# A Helical Minibinder on a PRC-Barrel Domain

The target is a PRC-barrel domain-containing protein from Clostridia.

Target sequence: MEDRGLDFKHKEVVNINDGKRLGFVQDVCADLESGKITSIIVPGRNNKFLSLFSDNNDIVIPWEHIHCIGEDLILVKI

Starting binder sequence: SNVARALRRAREISKLFMAELDELSEFIEESRDPEEIRENLSDAELGYRYGKIYMPWSEEQRRRIERKLRRVRRKAERRIRELQ

Predicted complex (target, then binder):
């Protein structure tokens, strides 16, 4: 119950527009005032084009592009 | 200003994206594996969609990338046909 943040790191991110697997969640970002999640972080190192958008190969996907969050998967629409 | 810095970063990333497309174009010519080519093209397509959504690229920058991506896509399709 208290380990809900760790549950995110066990979820794999899949882009529904092309079926491409983006890897497992590395981190989440939240707004401190509301406590709401604002984005998820996925690895970019396996995609030379996505890595261009990050200084450390971490790719930010804002909440508005998260389609749904399941137990084992997160579906995004990019 | 912060806006000027963001616009400079976007321009630099657009140039890097174009360079990666040139590298992909060379990879397509050298590869003998259609699935490798498809996977690398798919990576470029996703990168472009990501950049189009999140980068403050100018219309000129977007059109330049899209035009080169279309050319690379056509090259990939031809090469895959040759290999099958």
């Amino acid at each position: 119950m208290e380990d809900r943040g760790l549950d995110f790191k066990h979820k794999e991110v899949v882009n529904i527009n092309d079926g491409k697997r983006l890897g497992f969640v590395q981190d989440v970002c939240a707004d401190l005032e509301s406590g709401k999640i604002t984005s998820i972080i996925v690895p970019g190192r396996n995609n030379k084009f996505l890595s261009l958008f990050s200084d450390n190969n971490d790719i930010v996907i804002p909440w508005e592009h998260i389609h749904c969050i399941g137990e084992d998967l997160i579906l995004v629409k990019i | 200003s912060n806006v000027a810095r963001a616009l400079r970063r976007a321009r630099e990333i657009s140039k890097l994206f174009m360079a990666e497309l040139d590298e992909l174009s060379e990879f397509i010519e050298e590869s003998r594996d259609p699935e490798e080519i498809r996977e690398n093209l798919s990576d470029a397509e996703l990168g472009y969609r990501y950049g189009k959504i999140y980068m403050p690229w100018s219309e000129e920058q977007r059109r330049r990338i899209e035009r080169k991506l279309r050319r690379v896509r056509r090259k990939a399709e031809r090469r895959i046909r040759e290999l099958q």

Everything described here, structures and effects on binding alike, is a computed prediction from a structural model, likely but untested by experiment.

## Helix 1 at position 17

The first design carried F17I, in helix 1 of the binder. The mutation probably made no real difference to predicted affinity. F17 had packed against the target's F49, L52 and F53, whereas I17 kept only F53. The binder's D43 also lost a hydrogen bond from its backbone to the target's N47. A smaller side chain would be expected to cover less of the surface, yet the prediction barely moved, and the contacts do not explain why. The parent sequence kept F17.

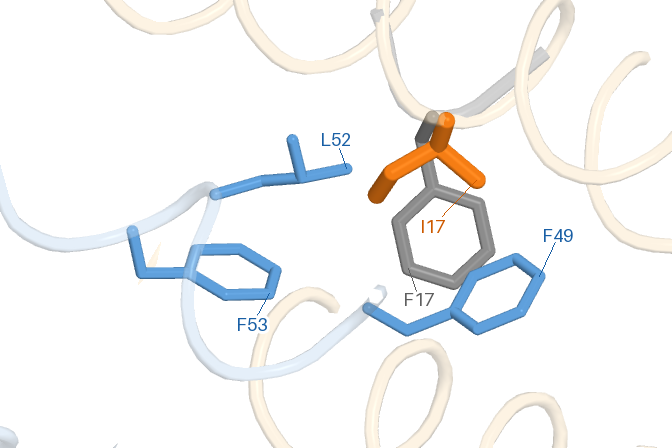
Close-up of F17I with the target's F49, L52 and F53; the old side chain is gray, the new one orange and the target's residues blue. Dashes in these pictures mark polar contacts in a single prediction; the discussion ignores those that don't recur across predictions.

## Helix 2 beside K20 and N47

The next design paired E35R with D43Y, both in the binder's helix 2. In terms of binding the target, the pair presumably made the binder inferior to the parent sequence. Position 35 had no steady contact with the target before or after. D43 had formed a salt bridge with the target's K20, and Y43 lost it, while keeping the packing and the backbone hydrogen bond to N47. The lost charge pairing may have contributed, though the two mutations were not separated. Neither was carried forward.

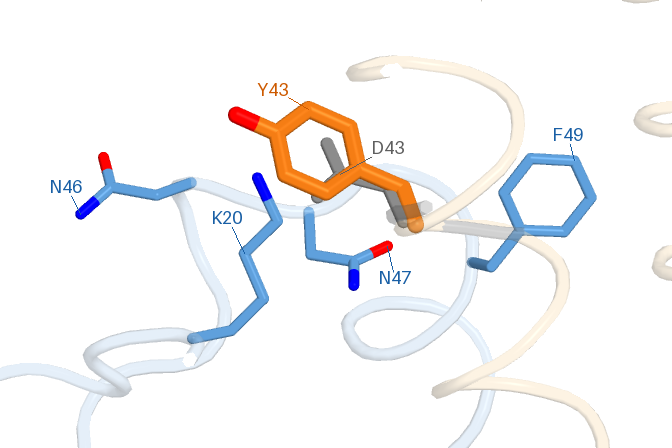
Close-up of D43Y with the target's K20, N46, N47 and F49.

D43N then changed the same position alone. This variant behaved, in the model, as an improved binder. N43 replaced the salt bridge to the target's K20 with a hydrogen bond, and kept both the packing and the backbone hydrogen bond to N47. The neighboring S42 of the binder gained a hydrogen bond to K20 as well. Asparagine is polar but uncharged, so it could still engage the lysine; why that should beat a full charge pair is not settled by the contacts. D43N was carried forward into a new parent sequence.

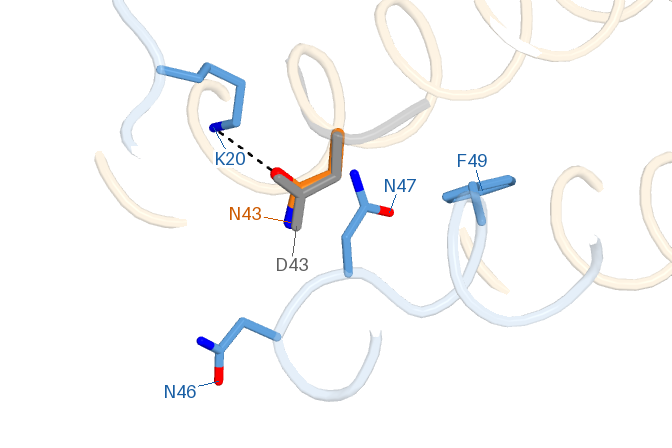
Close-up of D43N with the target's K20, N46, N47 and F49.

## Position 49 and the D18–I78 edge

The design that followed combined E39Q and R49Y, again in helix 2. With the parent sequence as the baseline, the pair was predicted to lower affinity for the target by a wide margin. Q39 exchanged a salt bridge with the target's K20 for a hydrogen bond. Y49 still packed on the target's I78 and gained packing and a hydrogen bond at H65, but gave up R49's salt bridge with D18 and its hydrogen bond to the backbone of I78. The binder's S42 and N43 also lost their hydrogen bonds to K20, and L46 shifted its packing from K20 to I59. Losing charge pairs at both positions may explain part of the drop, but the shares cannot be divided. Both mutations were dropped.

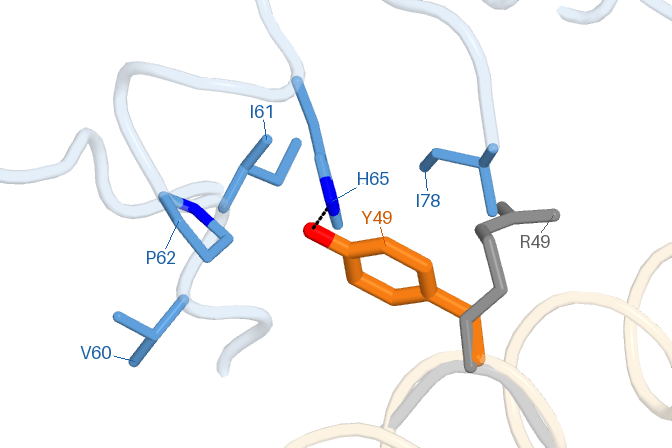
Close-up of R49Y, the old binder laid onto the new pose, with the target's V60, I61, P62, H65 and I78.

R49Q changed position 49 by itself. The call here was that predicted binding went down. Q49 kept its packing on the target's I78, but lost the salt bridge with D18 and the hydrogen bond to the backbone of I78. Glutamine is polar but carries no charge, so it could not replace the arginine's pairing with the aspartate, which probably accounts for some of the loss. R49 stayed.

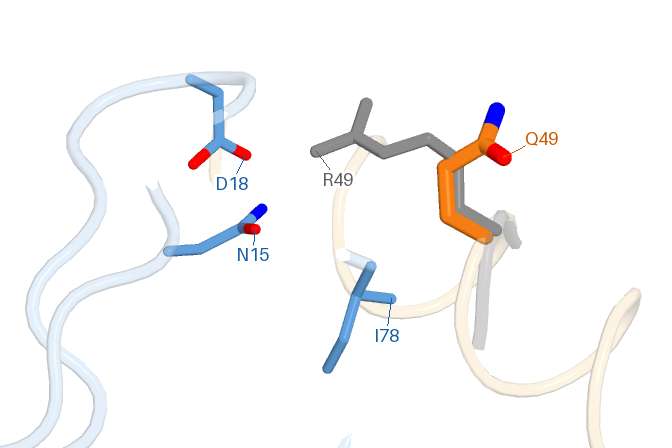
Close-up of R49Q with the target's N15, D18 and I78.

## The middle of helix 2

A44N changed a small residue in the binder's helix 2 that packed on the target's F49. The likely effect was that predicted binding became much weaker. The model could not place N44 with confidence, so its new contacts cannot be described. Asparagine is larger and more polar than alanine, and probably suited a place beside an aromatic ring less well. The parent sequence kept A44.

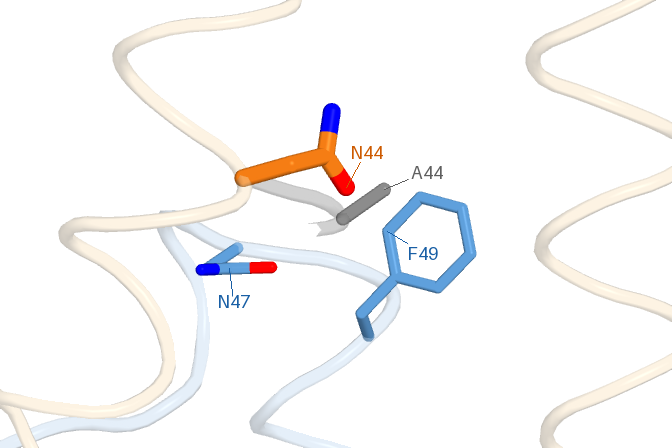
Close-up of A44N, the variant laid onto the earlier design's pose, with the target's N47 and F49.

Y50D came next, further along the same helix. My read is a probable loss in predicted affinity, and a large one. Y50 had packed on the target's L50, F53, I59 and I78 and made a hydrogen bond to the backbone of V60; D50 retained only the packing on L50. The binder's S42 and N43 also lost their hydrogen bonds to K20, while E20 moved its packing from L52 to K48. A small, charged side chain was presumably a poor substitute for a broad aromatic one among these hydrophobic residues. Y50 was retained.

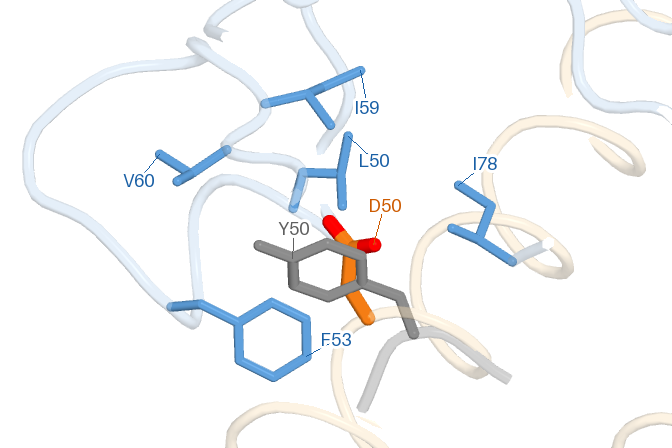
Close-up of Y50D with the target's L50, F53, I59, V60 and I78.

## Helix 1 along K48, F49 and L52

L16F and L21Y were introduced together on the binder's helix 1. In terms of predicted binding, the pair presumably left the binder far inferior to the parent sequence. F16 kept the packing on the target's L52 and added F49, and Y21 still packed on F49. Elsewhere in the binder, R9 gained a hydrogen bond to the backbone of L52, and E20 gained packing and a salt bridge with K48. Against this, F17 and E20 lost their packing on L52, and L24 lost F49. The two bulkier rings may have crowded their neighbors, but the mixed contacts do not fully explain so large a fall. Both leucines remained.

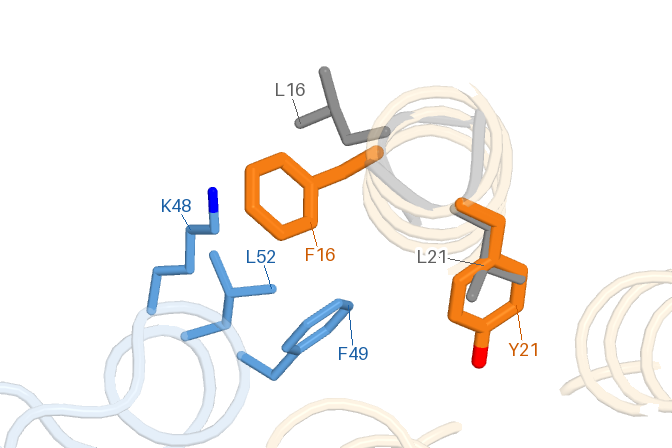
Close-up of L16F/L21Y, the old binder laid onto the new pose, with the target's K48, F49 and L52.

## Helix 2 along K20 and D18

S42A/G47A placed two alanines in the binder's helix 2. This variant behaved as a compromised binder in the prediction. S42 had made a hydrogen bond to the target's K20, and A42 had no steady contact. A47 packed on the target's F49 and L50, where G47 had made only marginal contact. The binder's E20 and E23 gained salt bridges with K48, while L46 lost its packing on L50. Alanine's side chain cannot form hydrogen bonds, so the loss at K20 may have mattered, although the pair does not isolate it. Neither mutation was kept.

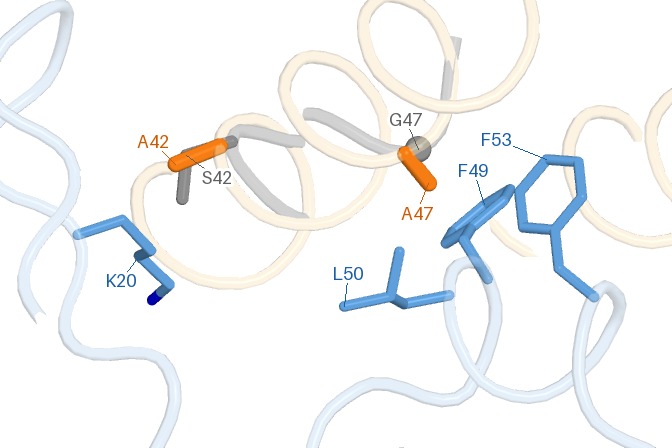
Close-up of S42A/G47A with the target's K20, F49, L50 and F53.

The next design joined E23D on helix 1 with L46T on helix 2. Measured against the parent sequence, it was predicted to have lower affinity. Position 23 had no steady target contact in either version. L46 had packed on the target's K20, L50 and I78; T46 kept the latter two and gained a hydrogen bond to D18. Around it, the binder's S42 switched its hydrogen bond from K20 to D18, and R49 lost its salt bridge with D18. Threonine is smaller and more polar than leucine, and may have filled this position less well, with the caveat that two mutations were present. The parent sequence was unchanged.

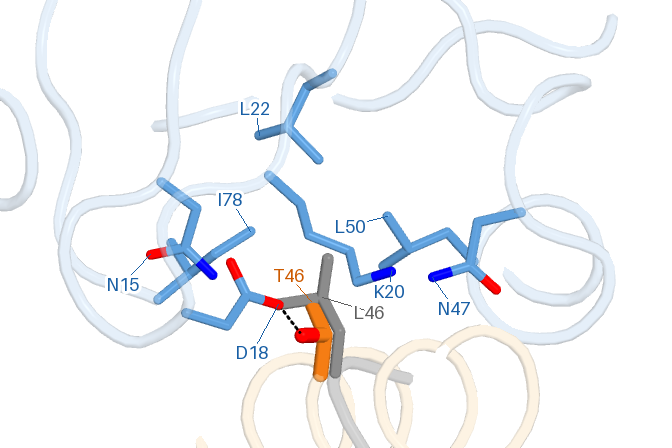
Close-up of L46T with the target's N15, D18, K20, L22, N47, L50 and I78.

E39R reversed the charge at a single helix 2 position. Predicted binding was down. E39 had formed a salt bridge with the target's K20, and R39 made no steady contact. Arginine and lysine are both positively charged and would be expected to repel, a plausible reason for the loss. E39 was retained.

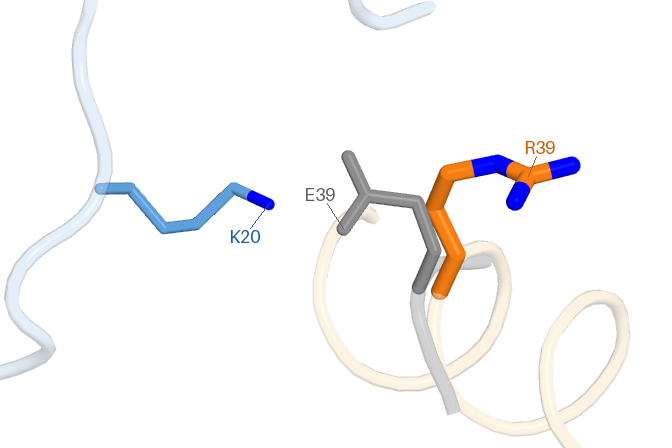
Close-up of E39R with the target's K20.

L46R/R49E altered two neighboring contact positions on the same helix. The pair was predicted to bind the target much more weakly than the parent sequence. R46 made only glancing contact with the target's N15, D18, L50 and I78, in place of L46's packing on K20, L50 and I78. E49 had no steady contact, so R49's salt bridge with D18, hydrogen bond to the backbone of I78 and packing on I78 all disappeared. The binder's N43 lost its hydrogen bond to K20, and Y50 its packing on I59. Glutamate carries the same negative charge as D18 and cannot pair with it as arginine did, which probably contributed. Both mutations were discarded.

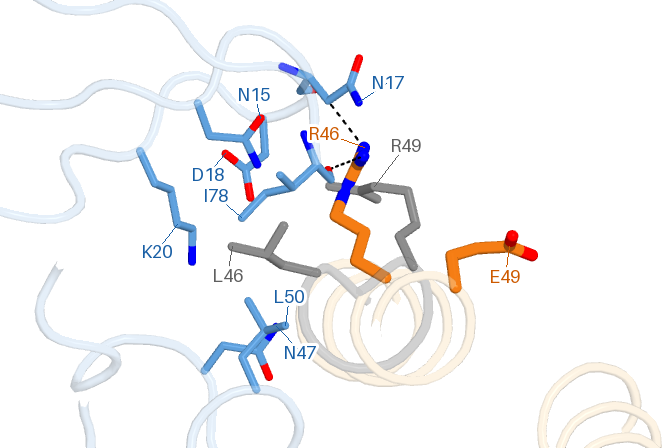
Close-up of L46R/R49E with the target's N15, N17, D18, K20, N47, L50 and I78.

## Positions 44 and 9, beside F49 and F53

A44Y returned to the alanine that packed on the target's F49. My read is a probable, large loss in predicted affinity. As with asparagine, the model could not place the new side chain confidently. Tyrosine is far bulkier than alanine, and there was probably too little room for it. A44 stayed in place.

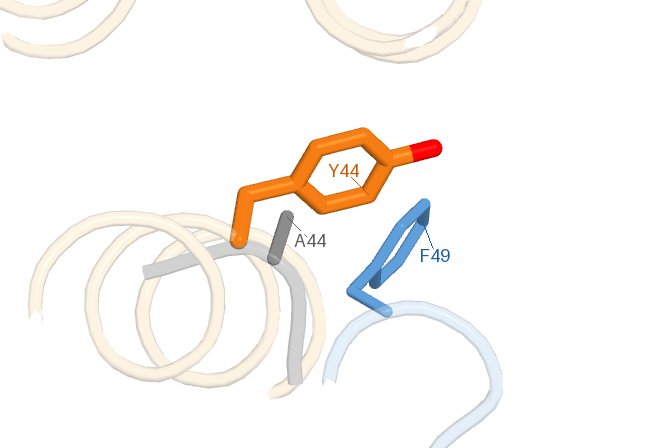
Close-up of A44Y with the target's F49.

R9I lay on the binder's helix 1. In terms of binding the target, it presumably made the binder inferior to the parent sequence. R9's side chain had made a hydrogen bond to the backbone of the target's F53, and I9 made no steady contact. The binder's Y50 gained packing on V60. Isoleucine cannot offer a side-chain hydrogen bond, which likely explains some of the loss. R9 was kept.

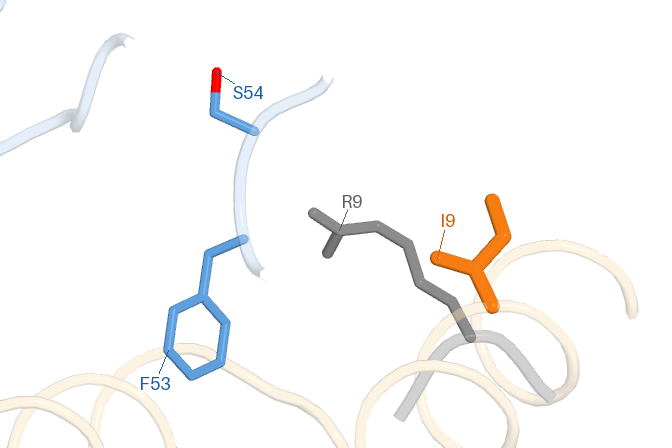
Close-up of R9I with the target's F53 and S54.

## The H65 end of helix 2

I53L swapped one hydrophobic side chain for another of the same size on the binder's helix 2. The variant behaved as an improved binder in the prediction. I53 had packed on the target's I78; L53 kept that contact and added H65, while the binder's Y50 gained packing on V60. The leucine's different branching may have let it reach both residues. I53L joined D43N in the parent sequence.

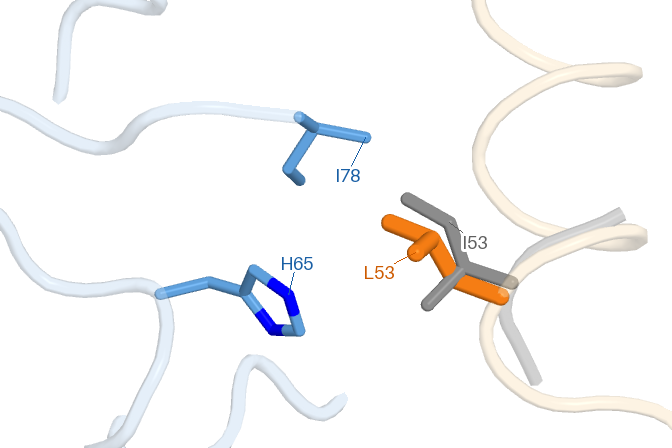
Close-up of I53L with the target's H65 and I78.

F17W and Y54F were then made together, one on each helix. With the parent sequence as the baseline, the pair was predicted to raise affinity for the target. W17 packed on the same three target residues as F17: F49, L52 and F53. F54 kept the packing on P62 and H65 but lost Y54's hydrogen bond to H65. The binder's E20 gained packing on K48 and S42 on K20, while L46 lost L50. Tryptophan's larger aromatic surface may have helped, but the mutations were not tested apart. Both were carried forward.

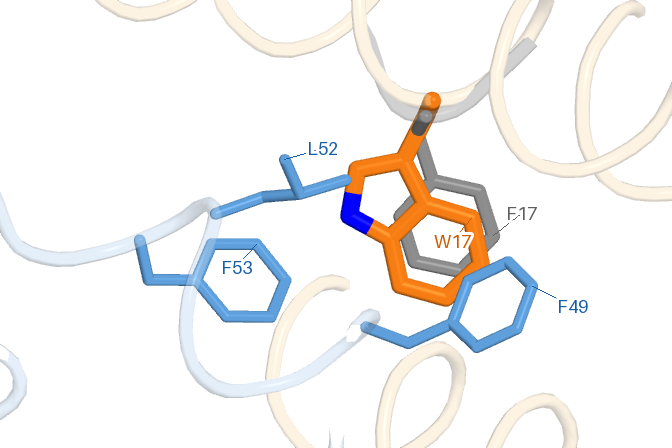
Close-up of F17W with the target's F49, L52 and F53.

## Positions 21 and 50

L21I and Y50E were likewise combined in one design, one on each helix. Predicted binding was sharply down. L21 had packed on the target's F49; Y50 had packed on L50, F53, I59, V60 and I78, with a hydrogen bond to the backbone of V60. Neither replacement could be placed with confidence. A charged glutamate probably sat poorly among those hydrophobic residues, though L21I may have added to the loss. Neither mutation was adopted.

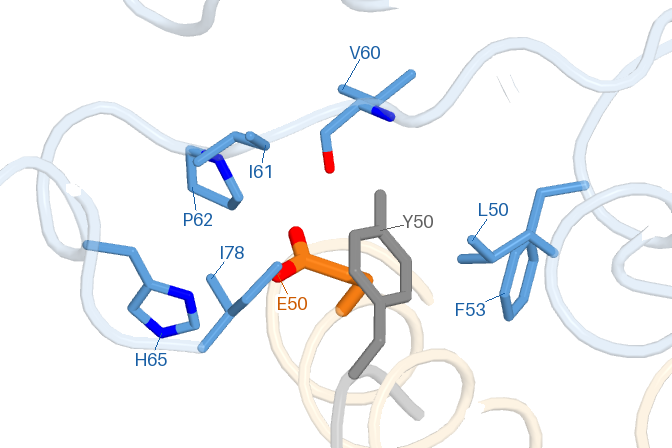
Close-up of Y50E with the target's L50, F53, V60, I61, P62, H65 and I78.

## The final complex

The best design overall therefore carried D43N, I53L, F17W and Y54F, and was predicted to bind far better than the starting sequence.

Final binder sequence: SNVARALRRAREISKLWMAELDELSEFIEESRDPEEIRENLSNAELGYRYGKLFMPWSEEQRRRIERKLRRVRRKAERRIRELQ

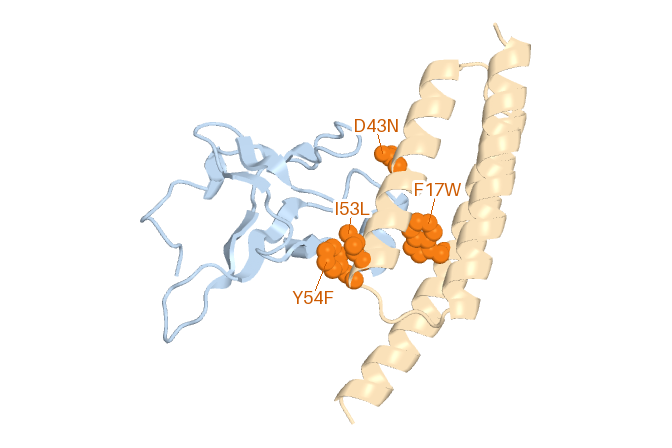
The whole final complex, with the target in pale blue, the binder in pale orange and the side chains that differ from the start as orange spheres.

## What this target wants from a binder

The predictions favor a broad hydrophobic face against the target's F49, L52 and F53. On the binder's helix 1, leucines at 16 and 21 served this face, and the paired changes there gave no reason to replace them. Position 17 was more forgiving: isoleucine was predicted to be about level with phenylalanine, and tryptophan appeared in a design predicted to be better, though alongside Y54F.

On helix 2, position 50 favors a large aromatic side chain that also reaches the backbone of V60; both acidic replacements coincided with large predicted losses. Position 44 favors a small residue, since asparagine and tyrosine were each predicted to fare far worse. Leucine is favored at 53, against H65 and I78, and probably at 46, although both changes there came in pairs.

The polar edge favors matched charges: arginine at 49 for D18, and glutamate at 39 for K20. Position 43 is the exception, where neutral asparagine was predicted to beat aspartate. Serine at 42 probably helps at K20, and arginine at 9 is favored near F53.

What the predictions advise against is acidic side chains in the hydrophobic center, bulk at position 44, and the loss or reversal of charge opposite D18 and K20 at positions 49 and 39.